A binder for the PDZ domain of human TIAM2, a Rho guanine nucleotide exchange factor, faces a chemically mixed site. An exposed strand offers backbone hydrogen bonds, a helix beside it presents nonpolar side chains, and charged residues lie around both.

Target sequence: DVQLTKTGSVCDFGFAVTAQVDERQHLSRIFISDVLPDGLAYGEGLRKGNEIMTLNGEAVSDLDLKQMEALFSEKSVGLTLIARPPD

Starting nanobody: QVQLQQSGGGLVQAGGSLRLSCAASGRTSGIYYVGWFRQAPGKEREFVGGIWLLSGDTTYADSVRGRFTISRDDAKATVYLQMNSLKPEDTAVYYCATNNGPFVTDGGDYLDIWGQGTQVTVSS

Folding the sequences together gives this model.
Amino acid sequence: DVQLTKTGSVCDFGFAVTAQVDERQHLSRIFISDVLPDGLAYGEGLRKGNEIMTLNGEAVSDLDLKQMEALFSEKSVGLTLIARPPD
Amino acid sequence: QVQLQQSGGGLVQAGGSLRLSCAASGRTSGIYYVGWFRQAPGKEREFVGGIWLLSGDTTYADSVRGRFTISRDDAKATVYLQMNSLKPEDTAVYYCATNNGPFVTDGGDYLDIWGQGTQVTVSS
């Protein structure tokens, strides 16, 4: 598991994602599409192209877009995820 | 609330250059990606290119690769599309678009904040 925690002056997890979404606004697959060089996510080993399997213990397929927005909101302090390299 | 204001279009002869601007205002701290799109009359809107703002990485459609360059000025919260070696086939209304937050979807269908559009006309 990768744990990201914003502490002190760090206010951004330092990554962005691209998702595939079905017609019911359910996420099917999520990939890391951008990573801040030397940021929080980068320091934990996350890289562009990683596929995210779970967020805070929930499978990506169980989330919708509004839940995703909440997990990535400015108020979110911690994020636990399981990711795997491409392919 | 984020708004995108576009500028820089116009009429140019084939082989010429134009630079389009896409200035963001409002709560711009939540912007992680800006995409450029274009739509010619009678055609579907197509992706031109985009920039990921954490790394600065850019991507381009094959039809414009090598001719168009996307850049940014973080102090002005502005993204630019530099269009060189323009062809009549580049004639279209160009749009910039974004979404609030670090989350986007494939193909840009969920980008919900769009600039007003600017006409680019390339004469032969």

All structures and outcomes here are computed, so they express a model's expectation of binding and are not measurements. Residues are numbered sequentially along each chain, not by an antibody scheme.

In the starting design, CDR3 residues P102, V104 and D106 pair with the backbone of target V17 and A19, while CDR2 gathers around target D34. Each variant is made from and compared with the template, the best design so far, and a substitution carries forward only if it ranks better.

## Variant 1: W52→F

W52→F in CDR2 ranks worse than the starting template. Tryptophan lies against target A16, S33 and D34, whereas phenylalanine reaches only D34, and binder Y32 also loses its contacts with target D12. The smaller ring probably covers too little of this surface.

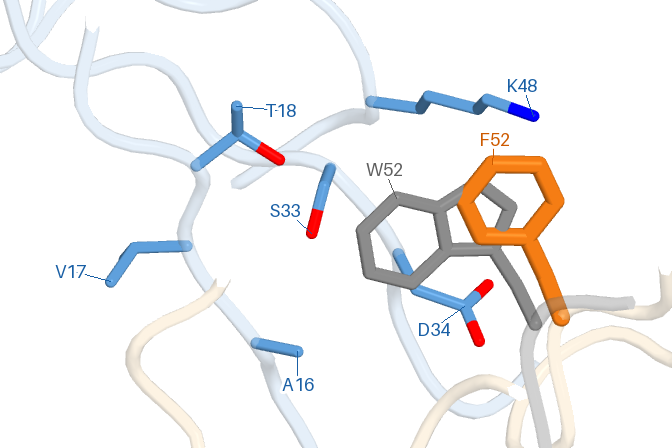
W52→F is shown with the old side chain in gray, the new one in orange, and target residues including A16, S33 and D34 in blue. Here and below, any dashes link polar atoms that lie close in one sampled model; only those that persist from model to model count as bonds in the text.

## Variant 2: F103→P

With F103→P in CDR3, the nanobody is predicted to bind far more weakly. Phenylalanine contacts target V17, A19, L65 and M68, bridging strand and helix. The variant yields no reliable pose, so its contacts are unknown, but proline may both underfill this space and distort the loop.

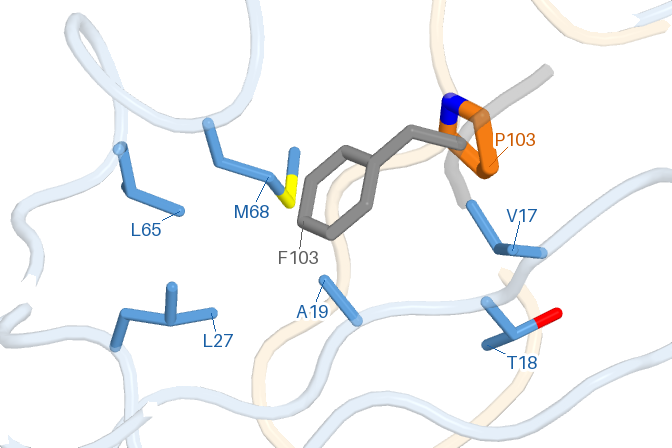
F103→P is shown with target V17, A19, L65 and M68.

## Variant 3: D57→Y

The CDR2 substitution D57→Y leaves the ranking essentially unchanged, and the template keeps D57. Aspartate forms a salt bridge with target K48 but sits near the negative charge of target D34. Tyrosine simply rests against K48, so losing both an attraction and a repulsion may balance out.

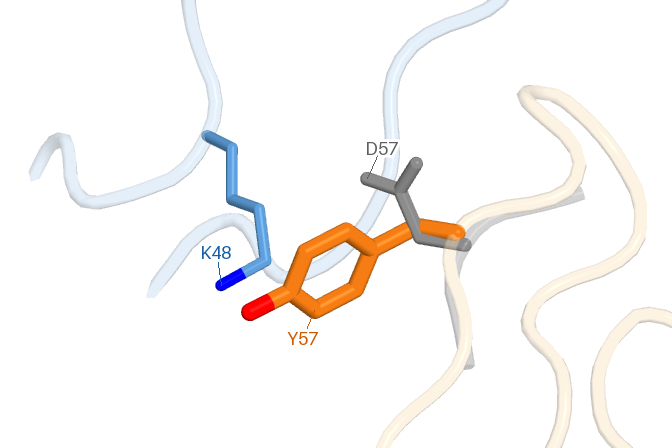
D57→Y appears beside target K48.

## Variant 4: L54→R

L54→R in CDR2 ranks far worse. Leucine nestles against target G14, F15, D34, V35 and L36, with a backbone hydrogen bond to D34. Arginine keeps only the L36 contact, and its new salt bridge with target D12 apparently cannot replace that close fit.

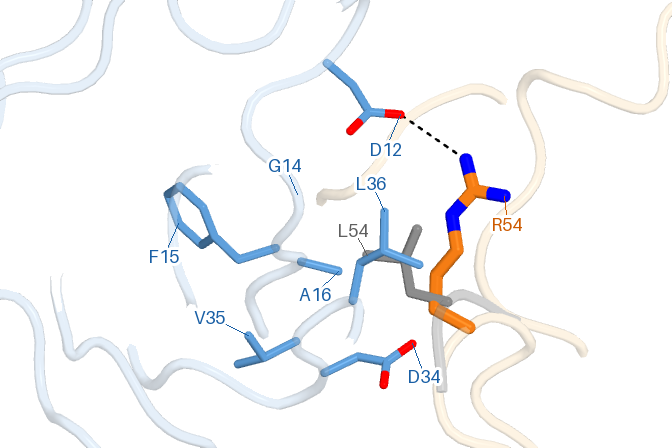
L54→R is drawn with target D12, G14, F15 and D34 to L36.

## Variant 5: W52→E

Predicted binding weakens with W52→E. Glutamate gains a salt bridge with target K48, but gives up tryptophan's contacts with target A16 and S33 and brings a like charge close to D34. Binder Y32 again loses target D12, and binder L54 loses target G14. Reduced coverage, shared with phenylalanine, is a likely cause.

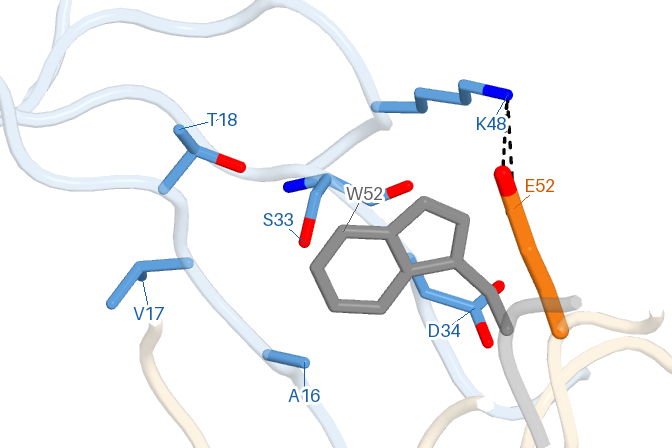
W52→E is shown among target A16, S33, D34 and K48.

## Variant 6: Y110→N

Y110→N in CDR3 ranks better and enters the template. Tyrosine leans on target L65, while asparagine only grazes target E69. Elsewhere, binder D106 gains contact with target Q20 and binder V104 loses target T18. These contacts do not clearly explain the gain, although a smaller residue may let the loop settle differently.

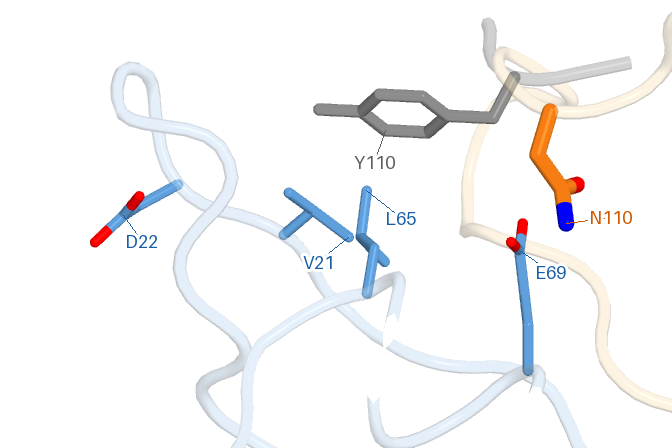
Y110→N appears with target V21, D22, L65 and E69.

## Variant 7: P102→Y

Against the new template, P102→Y in CDR3 ranks far worse. Proline sits against target A16 and F72. Tyrosine keeps F72 and the backbone bond to target V17, but exchanges A16 for D12 and S73. Binder Y32 and F103 lose target A16 and A19, respectively, suggesting that the large ring displaces its neighbors.

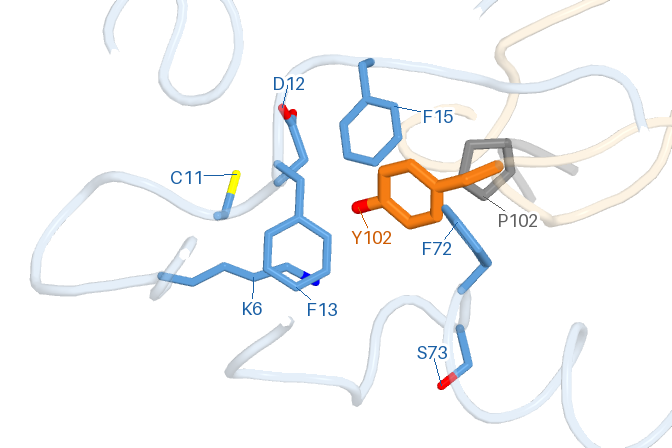
P102→Y is drawn with target D12, F15, F72 and S73.

## Variant 8: P102→R

P102→R is also predicted to bind far more weakly. Arginine makes no persistent contact with the target, forfeiting both proline's packing and the backbone bond to target V17. A long, charged side chain seems poorly suited to the nonpolar space by target A16 and F72.

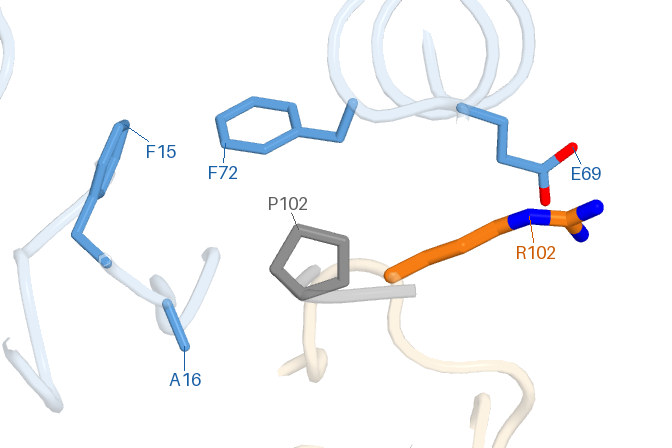
P102→R is shown near target F15, A16, E69 and F72.

## Variant 9: L54→T

The L54→T variant ranks worse. Threonine retains the backbone bond to target D34 and touches D34 and L36, but misses G14, F15 and V35. Binder L53 also loses its backbone bond to D34. Threonine is probably too short to fill the patch that leucine occupies.

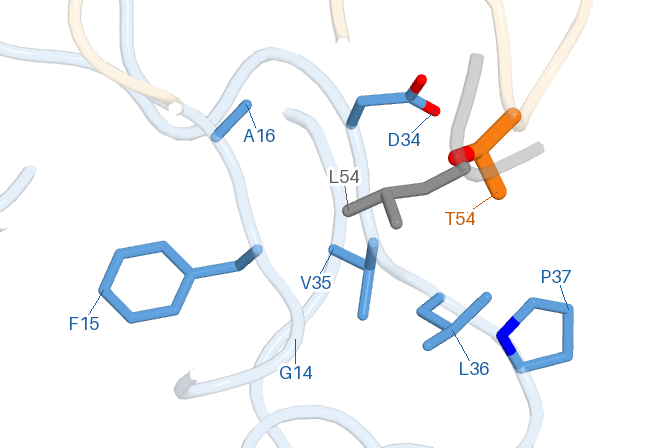
L54→T appears with target G14, F15 and D34 to P37.

## Variant 10: V104→I

V104→I in CDR3 is predicted to bind more tightly and joins N110 in the template. Both residues make the same backbone bonds to target V17 and A19. Nearby, binder F103 gains target F72, and binder Y32 leaves target D12 to hydrogen bond with the backbone of C11. The extra carbon may therefore help indirectly, by adjusting how the loops sit.

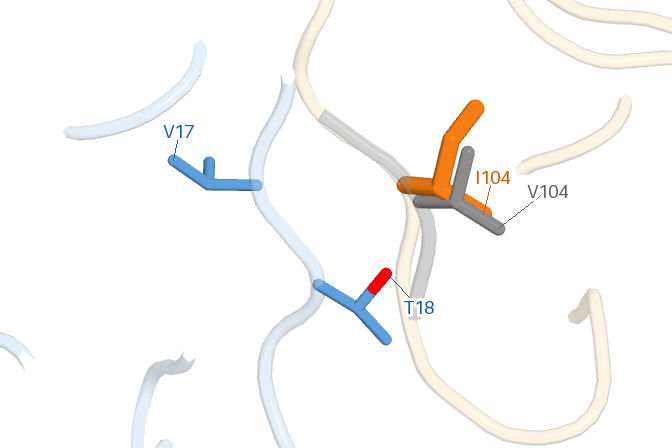
V104→I is drawn alongside target V17 and T18.

## Variant 11: F103→N

F103→N ranks far worse. In the template, phenylalanine contacts target V17, A19, L65, M68, E69 and F72. Asparagine leaves the helix, touching target T18 and pairing with the backbone of V17 and A19, while binder I104 now meets target L65. This suggests that the loop slips along the strand without its nonpolar anchor.

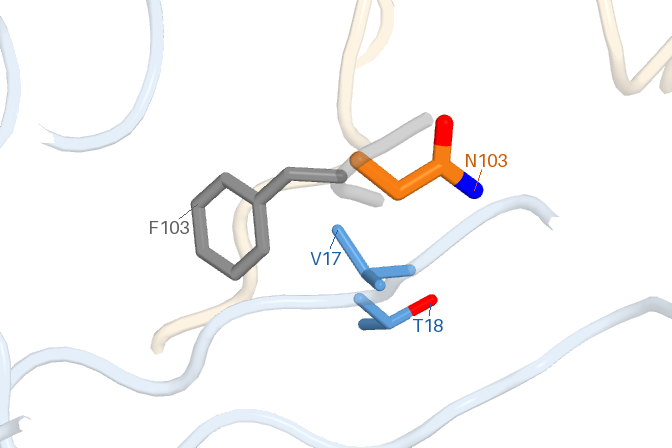
F103→N is shown with target V17 and T18, with the old binder overlaid on the new pose.

## Variant 12: F103→M

Weaker binding is predicted for F103→M. Methionine touches the same target residues as phenylalanine, and binder T105 gains target L65, so the contacts do not account for the decline. One possibility is the cost of holding a flexible side chain still.

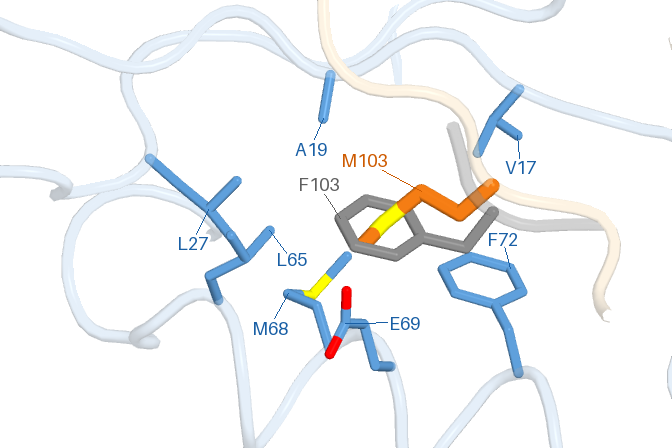
F103→M appears among target V17, A19, L65, M68, E69 and F72.

## Variant 13: P102→Q

P102→Q ranks far worse than the template. Glutamine keeps the bond to target V17 and the contact with F72, and adds a hydrogen bond to the backbone of F15. However, it loses proline's contacts with target C11 and A16, and binder F103 loses target A19 and F72. Every replacement tried here gives up A16, which suggests that proline's compact, rigid fit matters.

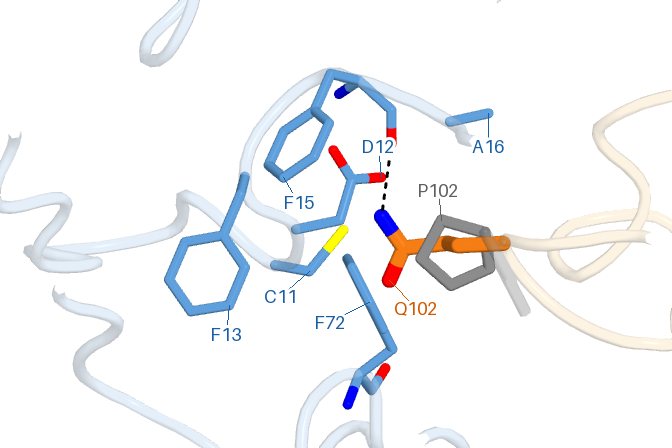
P102→Q is drawn with target C11, F15, A16 and F72.

## Variant 14: F103→I

F103→I is predicted to bind more tightly and is carried into the template. Isoleucine holds target V17, M68, E69 and F72 but not A19 or L65. Binder T105 picks up L65, and binder Y32 returns from target C11 to D12. A compact, branched hydrocarbon may fit between strand and helix better than a flat ring or flexible methionine, despite its shorter reach.

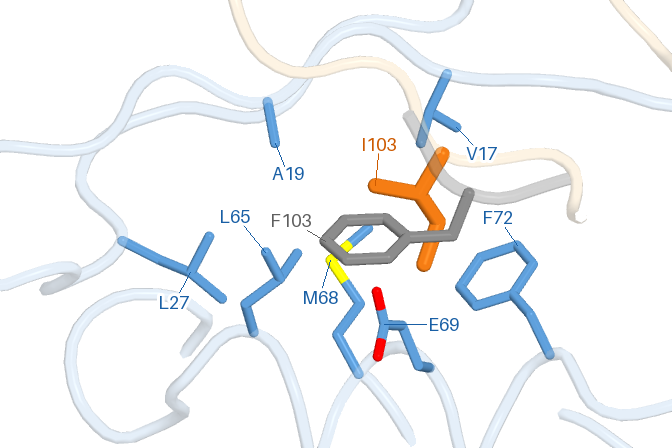
F103→I is shown among target V17, A19, L65, M68, E69 and F72.

## Variant 15: L54→K

With L54→K, the design ranks worse. Lysine forms a salt bridge with target D12 but loses leucine's contacts with G14, F15 and V35. Unlike arginine, it preserves the packing and backbone bond at target D34, which may explain the milder penalty.

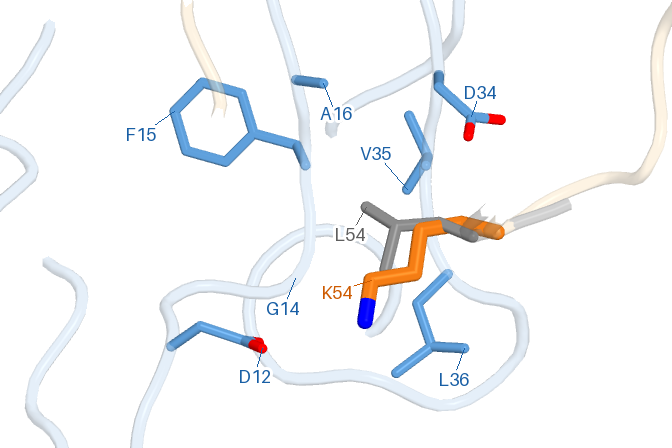
L54→K appears with target D12, G14, F15 and D34 to L36.

## Variant 16: L54→W

L54→W ranks about level with the template, so L54 stays. Tryptophan keeps all of leucine's contacts and adds target D12, while binder L53 loses its backbone bond to target D34. Extra bulk seems acceptable here, provided that target G14, F15 and V35 remain covered.

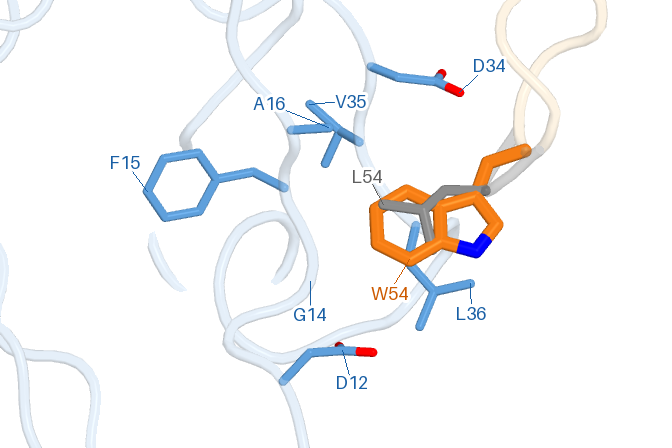
L54→W is drawn with target D12, G14, F15 and D34 to L36.

## What the predictions favor

The best design combines Y110→N, V104→I and F103→I, all in CDR3. It ranks far better than the starting nanobody, and its interface is predicted with confidence.

Final sequence: QVQLQQSGGGLVQAGGSLRLSCAASGRTSGIYYVGWFRQAPGKEREFVGGIWLLSGDTTYADSVRGRFTISRDDAKATVYLQMNSLKPEDTAVYYCATNNGPIITDGGDNLDIWGQGTQVTVSS

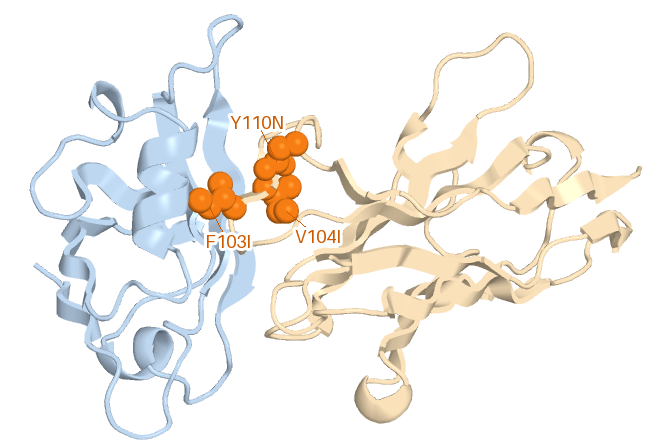
The final complex shows the target in pale blue and the binder in pale orange, with side chains that differ from the start as orange spheres.

The predictions favor a CDR3 that pairs with the backbone of target V17 and A19 through binder positions 102, 104 and 106. Within it, they prefer proline at 102, isoleucine over valine at 104, and a nonpolar side chain reaching the target helix from 103, where isoleucine is the best of those tried. Position 110 needs no aromatic contact and fares better as asparagine.

In CDR2, they favor tryptophan's broad ring at 52 and a hydrophobic residue at 54, either leucine or tryptophan, that covers target G14, F15 and V35. Position 57 accepts aspartate or tyrosine beside target K48.

They disfavor smaller residues at 52, short or positively charged ones at 54, larger ones at 102, and proline, asparagine or, less severely, methionine at 103. In these variants, a new salt bridge or side-chain hydrogen bond at 52, 54 or 102 does not make up for lost packing.